# Reading a Binding Site Through Its Variants: A Minibinder Against an S24 Family Peptidase

The target is an S24 family peptidase from a Gammaproteobacteria bacterium, and the sequence shown may be one domain of it. The family includes LexA, a bacterial repressor that cleaves itself.

Target sequence: MDGCANNEPYALQVTDSSMEPEFPKGCVIISEPNGVLENGCYVIGSDGGELVFRQLLIDDRGWRLHALQGDHADIPIDGPEAIRGRVVQRAGKSRKDRKAYL

The site is mostly strands: Y10 to V14, V28 to I30, I44, E50 to R54, Q89 and A91. Many of these residues are nonpolar. Loops add N6, E8, P9, T15, D16, S18, M19, G92, K93, S94 and R98, and R95 sits in a helix. K93, R95 and R98 bring positive charge.

The binder is an 87-residue minibinder with one short strand near its start, followed by three helices.

Starting design: GPNIEAFNSSEFKDLIAEYIYRIQEAGISEKEKKELLEEALKLLKKLEKFFGKDNSGEDLKAEYVRLMKEFLKFQDKVEDVIEEYKQ

Structure prediction before any mutation:
């Protein structure tokens, strides 16, 4: 099944500390637009028309975008339509900074 | 507020420059240094060609992924060589 031409991954750079320590400021993340969404995965989501990088939490309270740093309030979302992609890889200065997220 | 931005060619160039430095400092043969540096320069050329165009179309997303895969393969090769050198 070839959805790759319309759904190719792309690279983004993290510009703040909200997702530390797992995603240090300045690291590169690879996002897949049609990645499978599940509780605890990392995503690019929309908040008021702006794109944000967060952890997706799905439980009995619903769907929300969670920053790993505790000084950011969770952003409730209505469901998968707010998600623009799933983060599948982190890259950095060396191979030791690389991590896959399946 | 937003906490991501599009990755740009200067970030790739910086990563490759760091590897060029590490290759030159490694205690490997001059033949191995030459081979790895040639690969680094080929990758830099591809990045400059890609980012030097006025590229806004979706057709260029596939090239972006291919370049990222090439960078990751280069990173693996250099790290393997450097790890074998470290005793």
């Amino acid at each position: 099944m070839d959805g790759c031409a319309n759904n190719e991954p792309y690279a983004l750079q993290v510009t703040d500390s909200s997702m530390e320590p797992e995603f240090p400021k300045g690291c590169v993340i690879i996002s897949e637009p049609n990645g499978v969404l599940e509780n605890g995965c990392y995503v690019i989501g929309s908040d008021g028309g702006e794109l944000v990088f967060r952890q997706l939490l799905i439980d009995d309270r619903g769907w929300r975008l969670h920053a790993l740093q505790g000084d950011h309030a969770d952003i409730p979302i209505d469901g998968p339509e707010a998600i623009r992609g799933r983060v599948v890889q982190r890259a950095g200065k060396s191979r030791k900074d690389r991590k896959a997220y399946l | 507020g937003p906490n991501i931005e599009a990755f740009n060619s200067s970030e790739f160039k910086d990563l490759i420059a760091e590897y060029i430095y590490r290759i030159q400092e490694a205690g490997i043969s001059e033949k191995e240094k030459k081979e790895l540096l040639e690969e680094a320069l080929k990758l830099l050329k591809k990045l400059e060609k890609f980012f030097g165009k006025d590229n806004s179309g979706e057709d260029l997303k596939a090239e972006y992924v291919r370049l990222m895969k090439e960078f990751l393969k280069f990173q693996d090769k250099v790290e393997d060589v450097i790890e074998e050198y470290k005793q």

All structures and outcomes here are computed, not measured, and whether any design really binds is unknown. Each variant is compared with the baseline, the best design so far. Its changes are kept only when it becomes the new baseline.

## 1. E5H/F7L/L72Q

Problem: The starting design is the baseline. What happens when E5H on strand 1, F7L in the loop after it and L72Q on helix 3 are made together?

Solution: The variant is predicted to strengthen binding and becomes the new baseline. The start has no reliably modelled placement on the target, so its old contacts are unknown. Now H5 pairs with the target's Q13 through backbone and side chain and also rests against T15. L7 sits against Q13 and V28, while Q72 hydrogen-bonds to Q89 and lies along R98. A likely factor is that glutamine, unlike leucine, can hydrogen-bond to Q89, but the three changes are not separated.

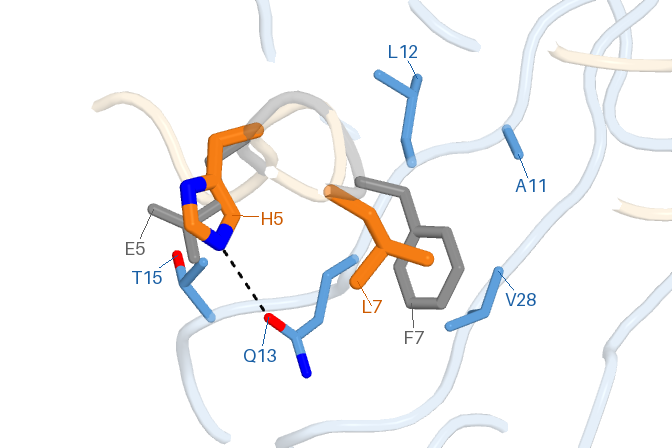
E5H and F7L in close-up, with the old side chains gray, the new ones orange and target residues A11, L12, Q13, T15 and V28 blue. Only one of the repeated predictions is pictured each time, with dashes for its possible hydrogen bonds; the discussion ignores those that don't recur across predictions.

## 2. A6V/L7Y/E18L

Problem: A6V is on strand 1, L7Y in the next loop and E18L on helix 1. How does the trio compare with the baseline?

Solution: Computed binding stays about level, so the baseline is unchanged. V6 only grazes the target's A11 and L12, as A6 does. Y7 keeps L7's contact with V28 but exchanges Q13 for A11. E18 has a salt bridge with K93, whereas L18 merely brushes that lysine, presumably because leucine has no charge to offer. Elsewhere, small gains and losses accompany the swap, including new contact between the binder's L15 and K93.

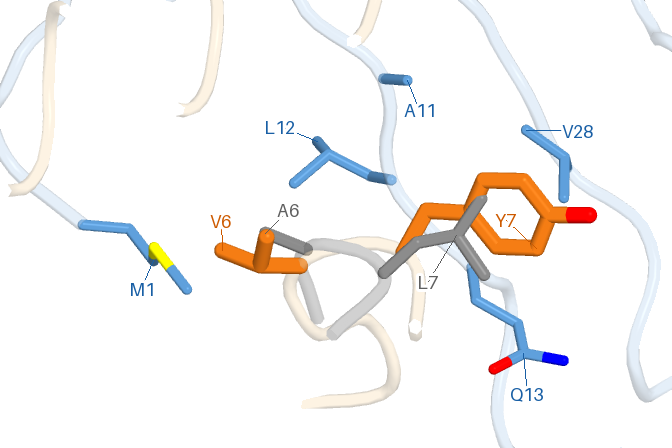
A6V and L7Y beside target residues M1, A11, L12, Q13 and V28.

## 3. H5S/Q72W/D80Y

Problem: The next variant makes H5S on strand 1, with Q72W and D80Y on helix 3. Does the baseline improve?

Solution: No clear shift appears in computed binding, and the baseline stays. S5 keeps the backbone pairing with the target's Q13 but loses the histidine side chain's contacts. W72 gives up the hydrogen bond to Q89 and spreads over I30, Q89, A91 and R98. Y80 loses D80's salt bridge with R95. One plausible reading is that the large tryptophan's added contact offsets losses elsewhere.

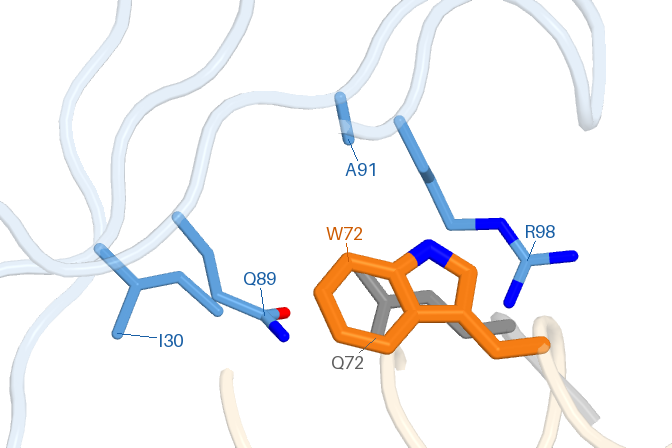
Q72W beside target residues I30, Q89, A91 and R98.

## 4. Q75T/E79H

Problem: Both Q75T and E79H fall on helix 3. What do they do to the baseline?

Solution: The pair is predicted to weaken binding, and the baseline stays. In it, Q75's side chain hydrogen-bonds to the backbone of the target's G92 and K93 and also to R98, while E79 rests against R95. The variant cannot be placed with confidence, so its own contacts are unknown. Threonine is shorter than glutamine and probably cannot reach all those partners, though E79H may share the blame.

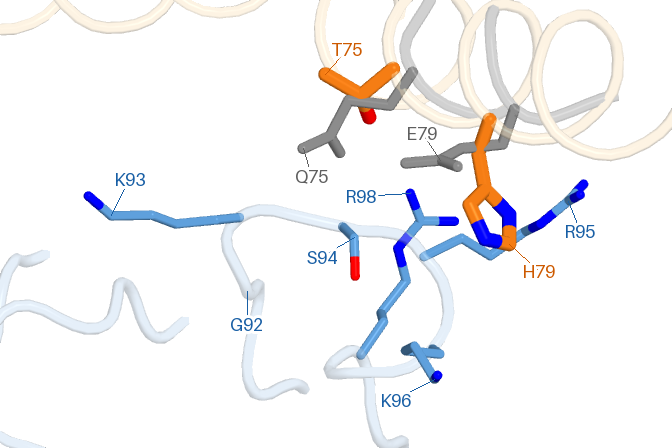
Q75T and E79H, the variant laid onto the earlier design's pose, with target residues G92, K93, S94, R95, K96 and R98.

## 5. E48D/M68L

Problem: E48D is on helix 2 and M68L on helix 3. Where does this variant land against the baseline?

Solution: Computed binding goes up, and both changes join the baseline. Residue 48 has no steady target contact before or after. M68 only grazes the target's V28 and I30, but L68 settles firmly against I30, a sensible match of two nonpolar side chains. The unchanged E79 also gains a salt bridge with R95 and a hydrogen bond to its backbone, so the benefit cannot be pinned on L68 alone.

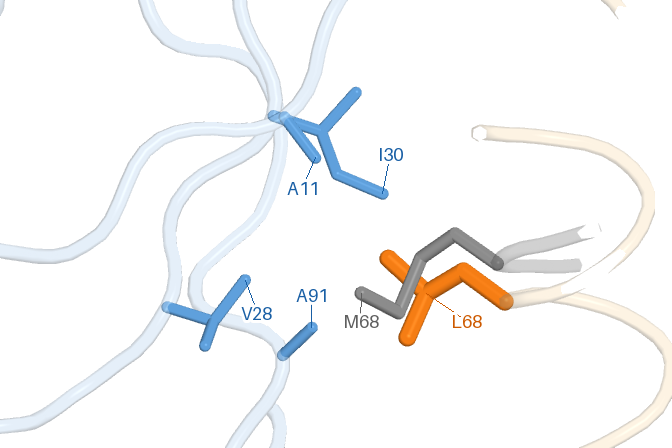
M68L beside target residues A11, V28, I30 and A91.

## 6. N3R/I4F/Q72L

Problem: N3R sits in the opening loop, I4F on strand 1 and Q72L on helix 3. How does the baseline respond to all three?

Solution: The variant is computed to be highly unfavorable, and the baseline stays. There, N3 shares backbone hydrogen bonds with the target's T15, while its side chain bonds to D16, S18 and the backbone of F53. I4 nestles against L12, I44 and F53, and Q72 bonds to Q89. No reliable placement survives the changes. Arginine is much larger than asparagine and may not fit the same spot, but any of the three could be responsible.

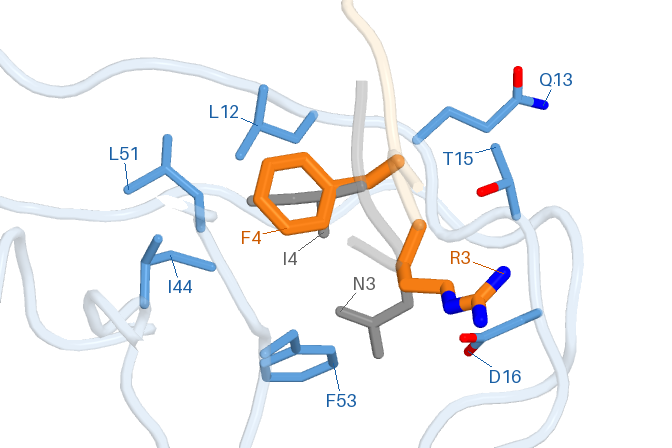
N3R and I4F beside target residues L12, Q13, T15, D16, I44, L51 and F53.

## 7. A62L/E79W

Problem: Two larger side chains, A62L and E79W, go onto helix 3. What is the effect?

Solution: Computed binding goes down sharply, so neither change is kept. In the baseline, A62 touches the target's E8, and E79 holds R95 by a salt bridge and a hydrogen bond to its backbone. The variant has no dependable modelled placement. Tryptophan carries no negative charge to pair with R95, which probably hurts, but the part played by A62L is not isolated.

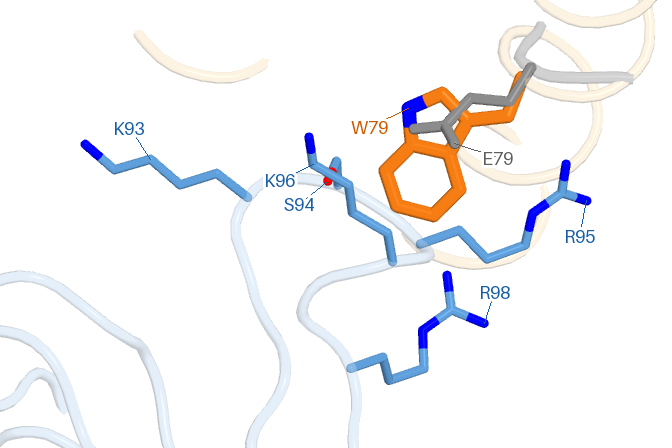
E79W, the variant laid onto the earlier design's pose, with target residues K93, S94, R95, K96 and R98.

## 8. E11S/L15Y

Problem: Helix 1 takes two changes, E11S and L15Y. Does the baseline tolerate them?

Solution: The variant is predicted to weaken binding by a large margin, and the baseline stays. Its E11 merely brushes the target's Q13, and L15 lies against K93. Those modest contacts do not explain so large a fall, and the variant's placement is too uncertain to show what replaces them.

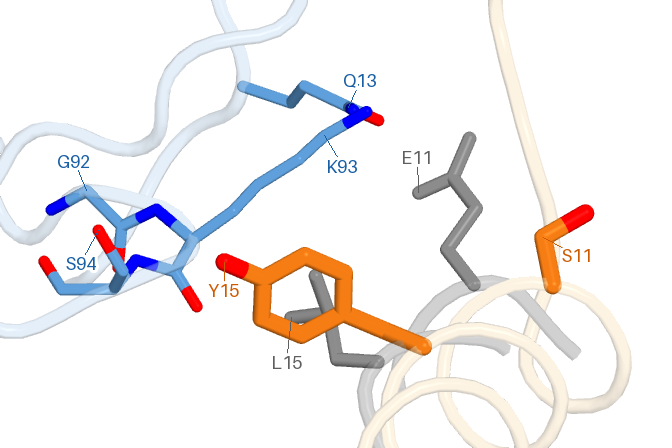
E11S and L15Y, the variant laid onto the earlier design's pose, with target residues Q13, G92, K93 and S94.

## 9. K61A/D76Y/E79D

Problem: All three changes, K61A, D76Y and E79D, lie on helix 3. How does the variant fare?

Solution: It is computed to be far less favorable than the baseline, which stays. There, K61 rests against the target's Y10, D76 forms a salt bridge with R98, and E79 binds R95. None of these can be traced in the variant, whose placement is unreliable. D76Y removes a negative charge facing an arginine, a likely cost, although the other two changes may add to it.

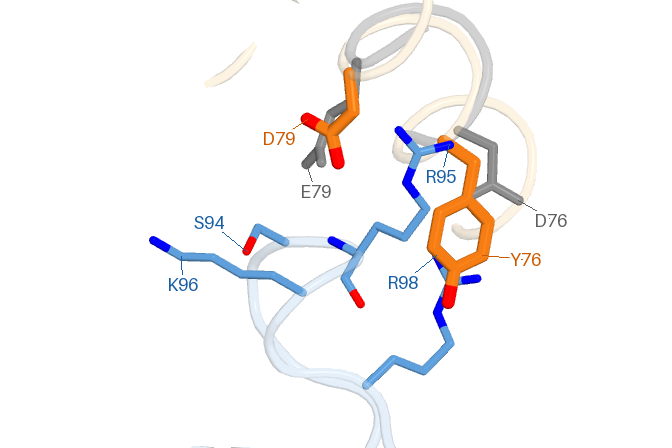
D76Y and E79D, the variant laid onto the earlier design's pose, with target residues S94, R95, K96 and R98.

## 10. R22S/K61I/D76Q

Problem: R22S is on helix 1, while K61I and D76Q are on helix 3. What happens to the baseline now?

Solution: Computed binding drops steeply, and the baseline stays. R22 has no steady target contact there, K61 lies against the target's Y10, and D76 forms its salt bridge with R98. The variant again lacks a trustworthy placement. Glutamine is polar but uncharged, so the lost charge is a reasonable suspect, though not a proven one.

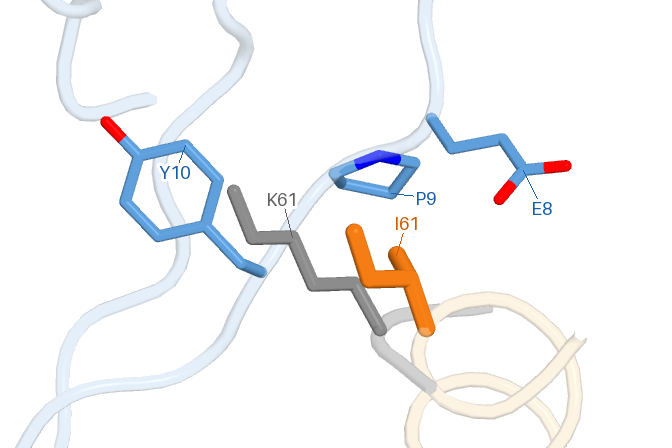
K61I, the variant laid onto the earlier design's pose, with target residues E8, P9 and Y10.

## 11. R22K/Q72K/D80N

Problem: R22K is on helix 1, with Q72K and D80N on helix 3. Is this set better or worse than the baseline?

Solution: It is predicted to weaken binding greatly, so the baseline stays. R22 makes no steady contact in it, Q72 bonds to the target's Q89 and R98, and D80 has a salt bridge with R95. The variant's own contacts cannot be modelled reliably. K72 would put a positive charge near R98, where like charges repel, but D80N also removes a charge and the two are not separated.

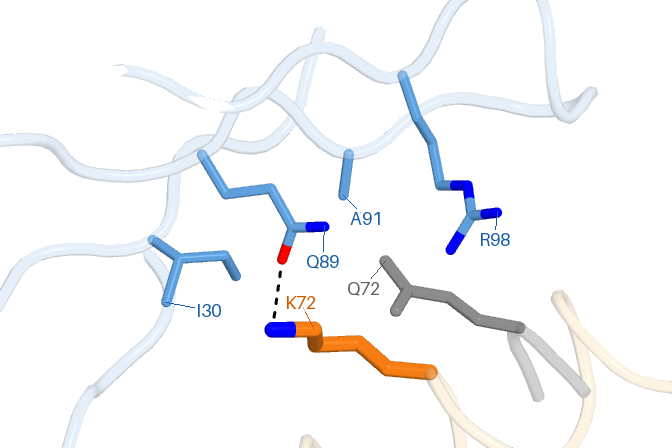
Q72K beside target residues I30, Q89, A91 and R98.

## 12. Y19N/K61R/Q75E

Problem: Y19N is on helix 1, and K61R and Q75E are on helix 3. What does the trio do?

Solution: Computed binding falls far below the baseline, which stays. N19 loses Y19's hydrogen bond to the backbone of the target's K93, while R61 still rests against Y10 as K61 does. E75 gains a salt bridge with R98 but gives up Q75's bonds to the backbone of G92 and K93. The binder's E79 also lets go of R95. The new charge pair apparently does not repay these losses.

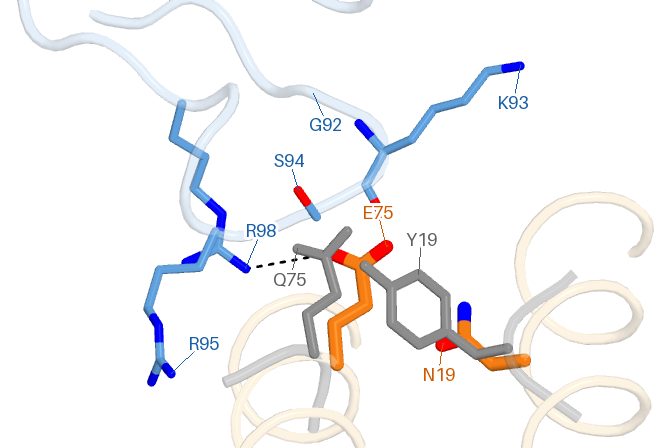
Y19N and Q75E beside target residues G92, K93, S94, R95 and R98.

## 13. E11D/F12M

Problem: Neighbors on helix 1 change together, as E11D and F12M. Does the baseline gain or lose?

Solution: The variant is computed to be favorable and becomes the new baseline. Its contacts do not say why. D11 only skims the target's Q13, just as E11 does, and residue 12 has no steady target contact in either design.

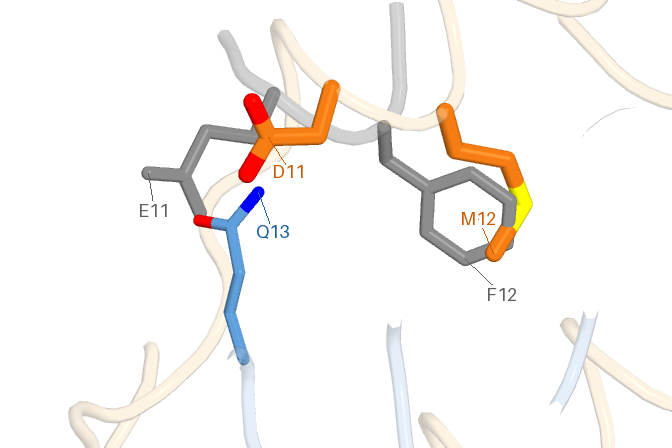
E11D and F12M beside target residue Q13.

## 14. G1L/N3S/E79Y

Problem: G1L and N3S are in the opening loop, and E79Y is on helix 3. How do they affect the baseline?

Solution: Binding is predicted to weaken severely, and the baseline stays. S3 keeps the backbone bonds to the target's T15 and the bond to the backbone of F53, but loses D16 and S18, probably because serine is shorter than asparagine. L1 brushes D16 instead of E50 and V52. Y79 still lies against R95 and adds S94, yet has no negative charge. The binder's P2 and H5 also lose contacts, so no single change explains the fall.

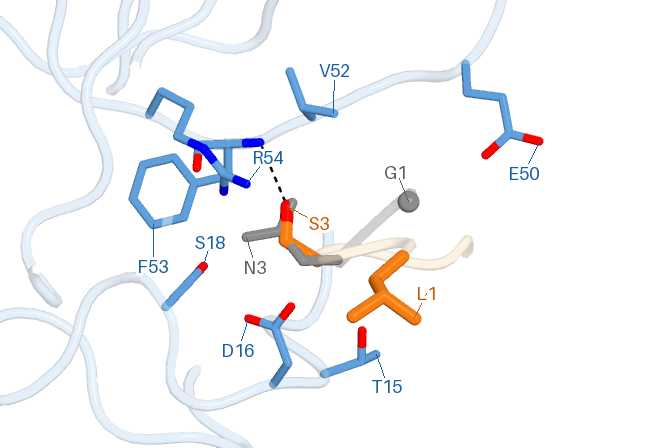
G1L and N3S beside target residues T15, D16, S18, E50, V52, F53 and R54.

## 15. N3D/R66A/K69R

Problem: N3D is in the opening loop, with R66A and K69R on helix 3. Where does this leave computed binding?

Solution: It goes down, and the baseline stays. D3 loses N3's bonds to the target's T15, D16, S18 and F53 and pairs with the backbone of Q13 instead, while the binder's H5 loses its own pairing there. Residues 66 and 69 make only light contact at best. Aspartate's negative charge probably sits poorly near D16, which is also negative.

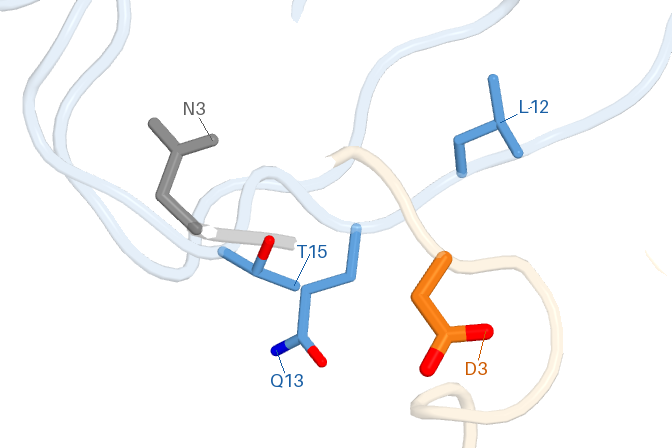
N3D, the old binder laid onto the new pose, with target residues L12, Q13 and T15.

## 16. N3Q/D76T

Problem: N3Q is in the opening loop and D76T on helix 3. Can the baseline absorb both?

Solution: The pair is computed to be strongly unfavorable, and the baseline stays. It relies on N3's bonds to the target's T15, D16, S18 and F53, and on D76's salt bridge with R98. The variant has no dependable placement. Threonine cannot supply the missing charge, which is a probable cost, but N3Q may matter as much.

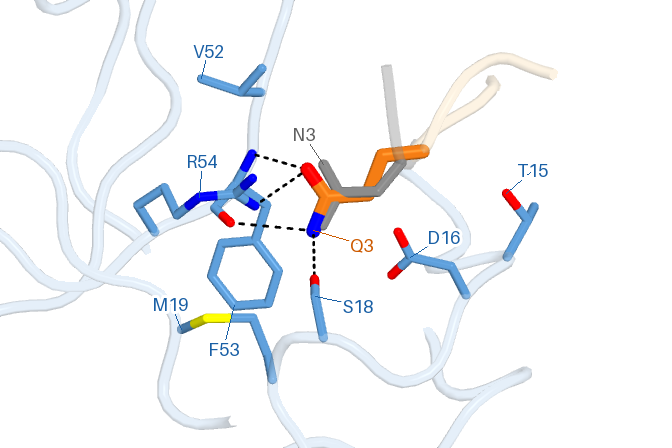
N3Q beside target residues T15, D16, S18, M19, V52, F53 and R54.

## 17. G1S/L7Q

Problem: G1S and L7Q both fall in loops near the start of the binder. What changes?

Solution: Very little: computed binding is about the same, and the baseline stays. S1 still grazes the target's V52 but no longer E50. Q7 keeps contact with A11 and V28 while losing Q13. Glutamine is similar in size to leucine, which may be why most of the contact survives.

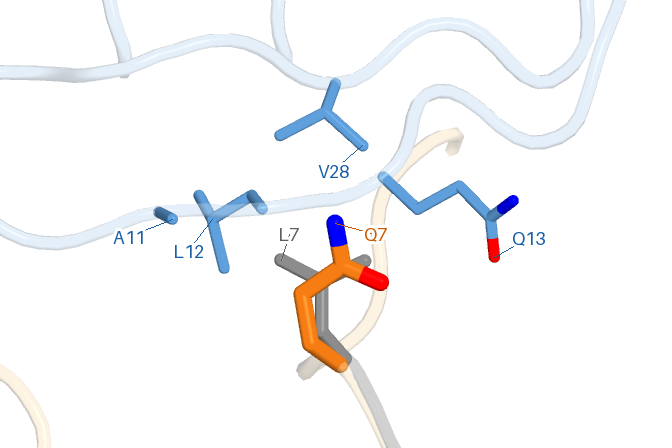
L7Q beside target residues A11, L12, Q13 and V28.

## 18. A6L/L44M/K61H

Problem: A6L is on strand 1, L44M on helix 2 and K61H on helix 3. How does the trio compare with the baseline?

Solution: It is predicted to strengthen binding and becomes the new baseline. A6 only skims the target's L12, whereas L6 sits firmly against Y10 and L12, and the binder's I4 gains V52. H61 keeps K61's contact with Y10, and residue 44 has no steady contact. Leucine's larger nonpolar surface probably helps, though the three changes arrive together.

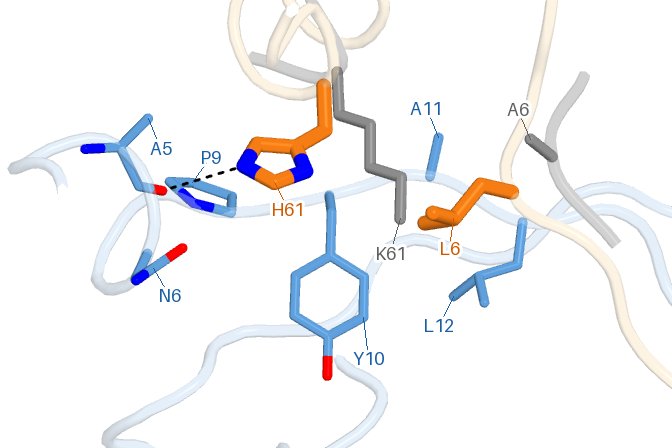
A6L and K61H beside target residues A5, N6, P9, Y10, A11 and L12.

## 19. Y19L/D54Y/L60I

Problem: Y19L is on helix 1, D54Y on helix 2 and L60I on helix 3. Is the baseline improved?

Solution: Computed binding goes up, and the variant becomes the baseline. None of the new side chains has steady target contact, and L19 even loses Y19's bond to the backbone of the target's K93. Elsewhere, the binder's D11 now rests against Q13, and L15 and E18 against K93. Why the changes bring this about is not clear from the contacts.

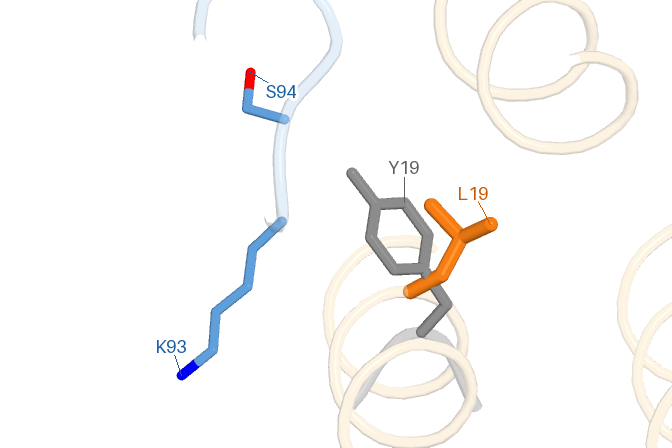
Y19L beside target residues K93 and S94.

## The best design

This last baseline is the best design overall, and its predicted binding is far stronger than the start's.

Final design: GPNIHLLNSSDMKDLIAELIYRIQEAGISEKEKKELLEEALKLMKKLDKFFGKYNSGEDIHAEYVRLLKEFQKFQDKVEDVIEEYKQ

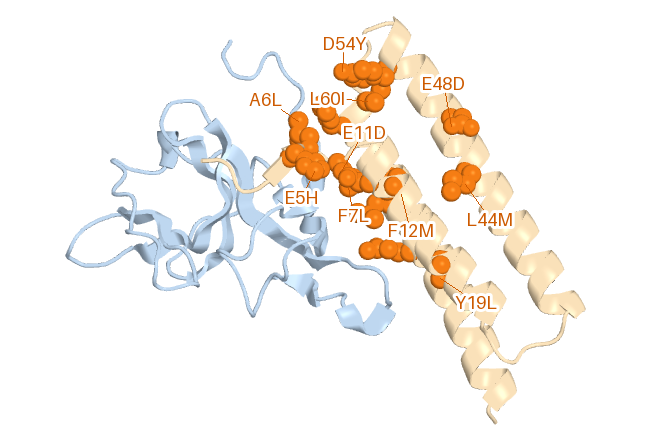
The whole final complex, with the target pale blue, the binder pale orange and the side chains that differ from the start shown as orange spheres.

## What this target wants from a binder

The predictions favor two anchored regions. The first is the binder's opening stretch. N3 suits the target's T15, D16, S18 and F53, and arginine, serine, aspartate and glutamine there all appear in variants with weaker predicted binding, though never alone. I4 fills a nonpolar area around L12, I44, V52 and F53, so a nonpolar side chain fits. L6 is favored in company, whereas position 7 accepts leucine, tyrosine or glutamine with little predicted change.

The second region is helix 3, facing R95 and R98. Negative charge is favored at D76 and E79, and every replacement tried there comes in a variant that loses predicted binding. Even E79D does, which hints that length matters too. Q75 is best left as glutamine. At position 72, glutamine or tryptophan looks acceptable, while lysine is a poor prospect. D80 is less certain, since its loss is tolerated once and not another time. L68 offers I30 a nonpolar partner.

What to avoid, then, is removing negative charge near the arginines, adding positive charge there, or disturbing N3. Because most changes were tested in groups, these are leanings rather than rules. Several helpful variants also alter residues with no steady target contact, a reminder that contacts alone do not explain every prediction.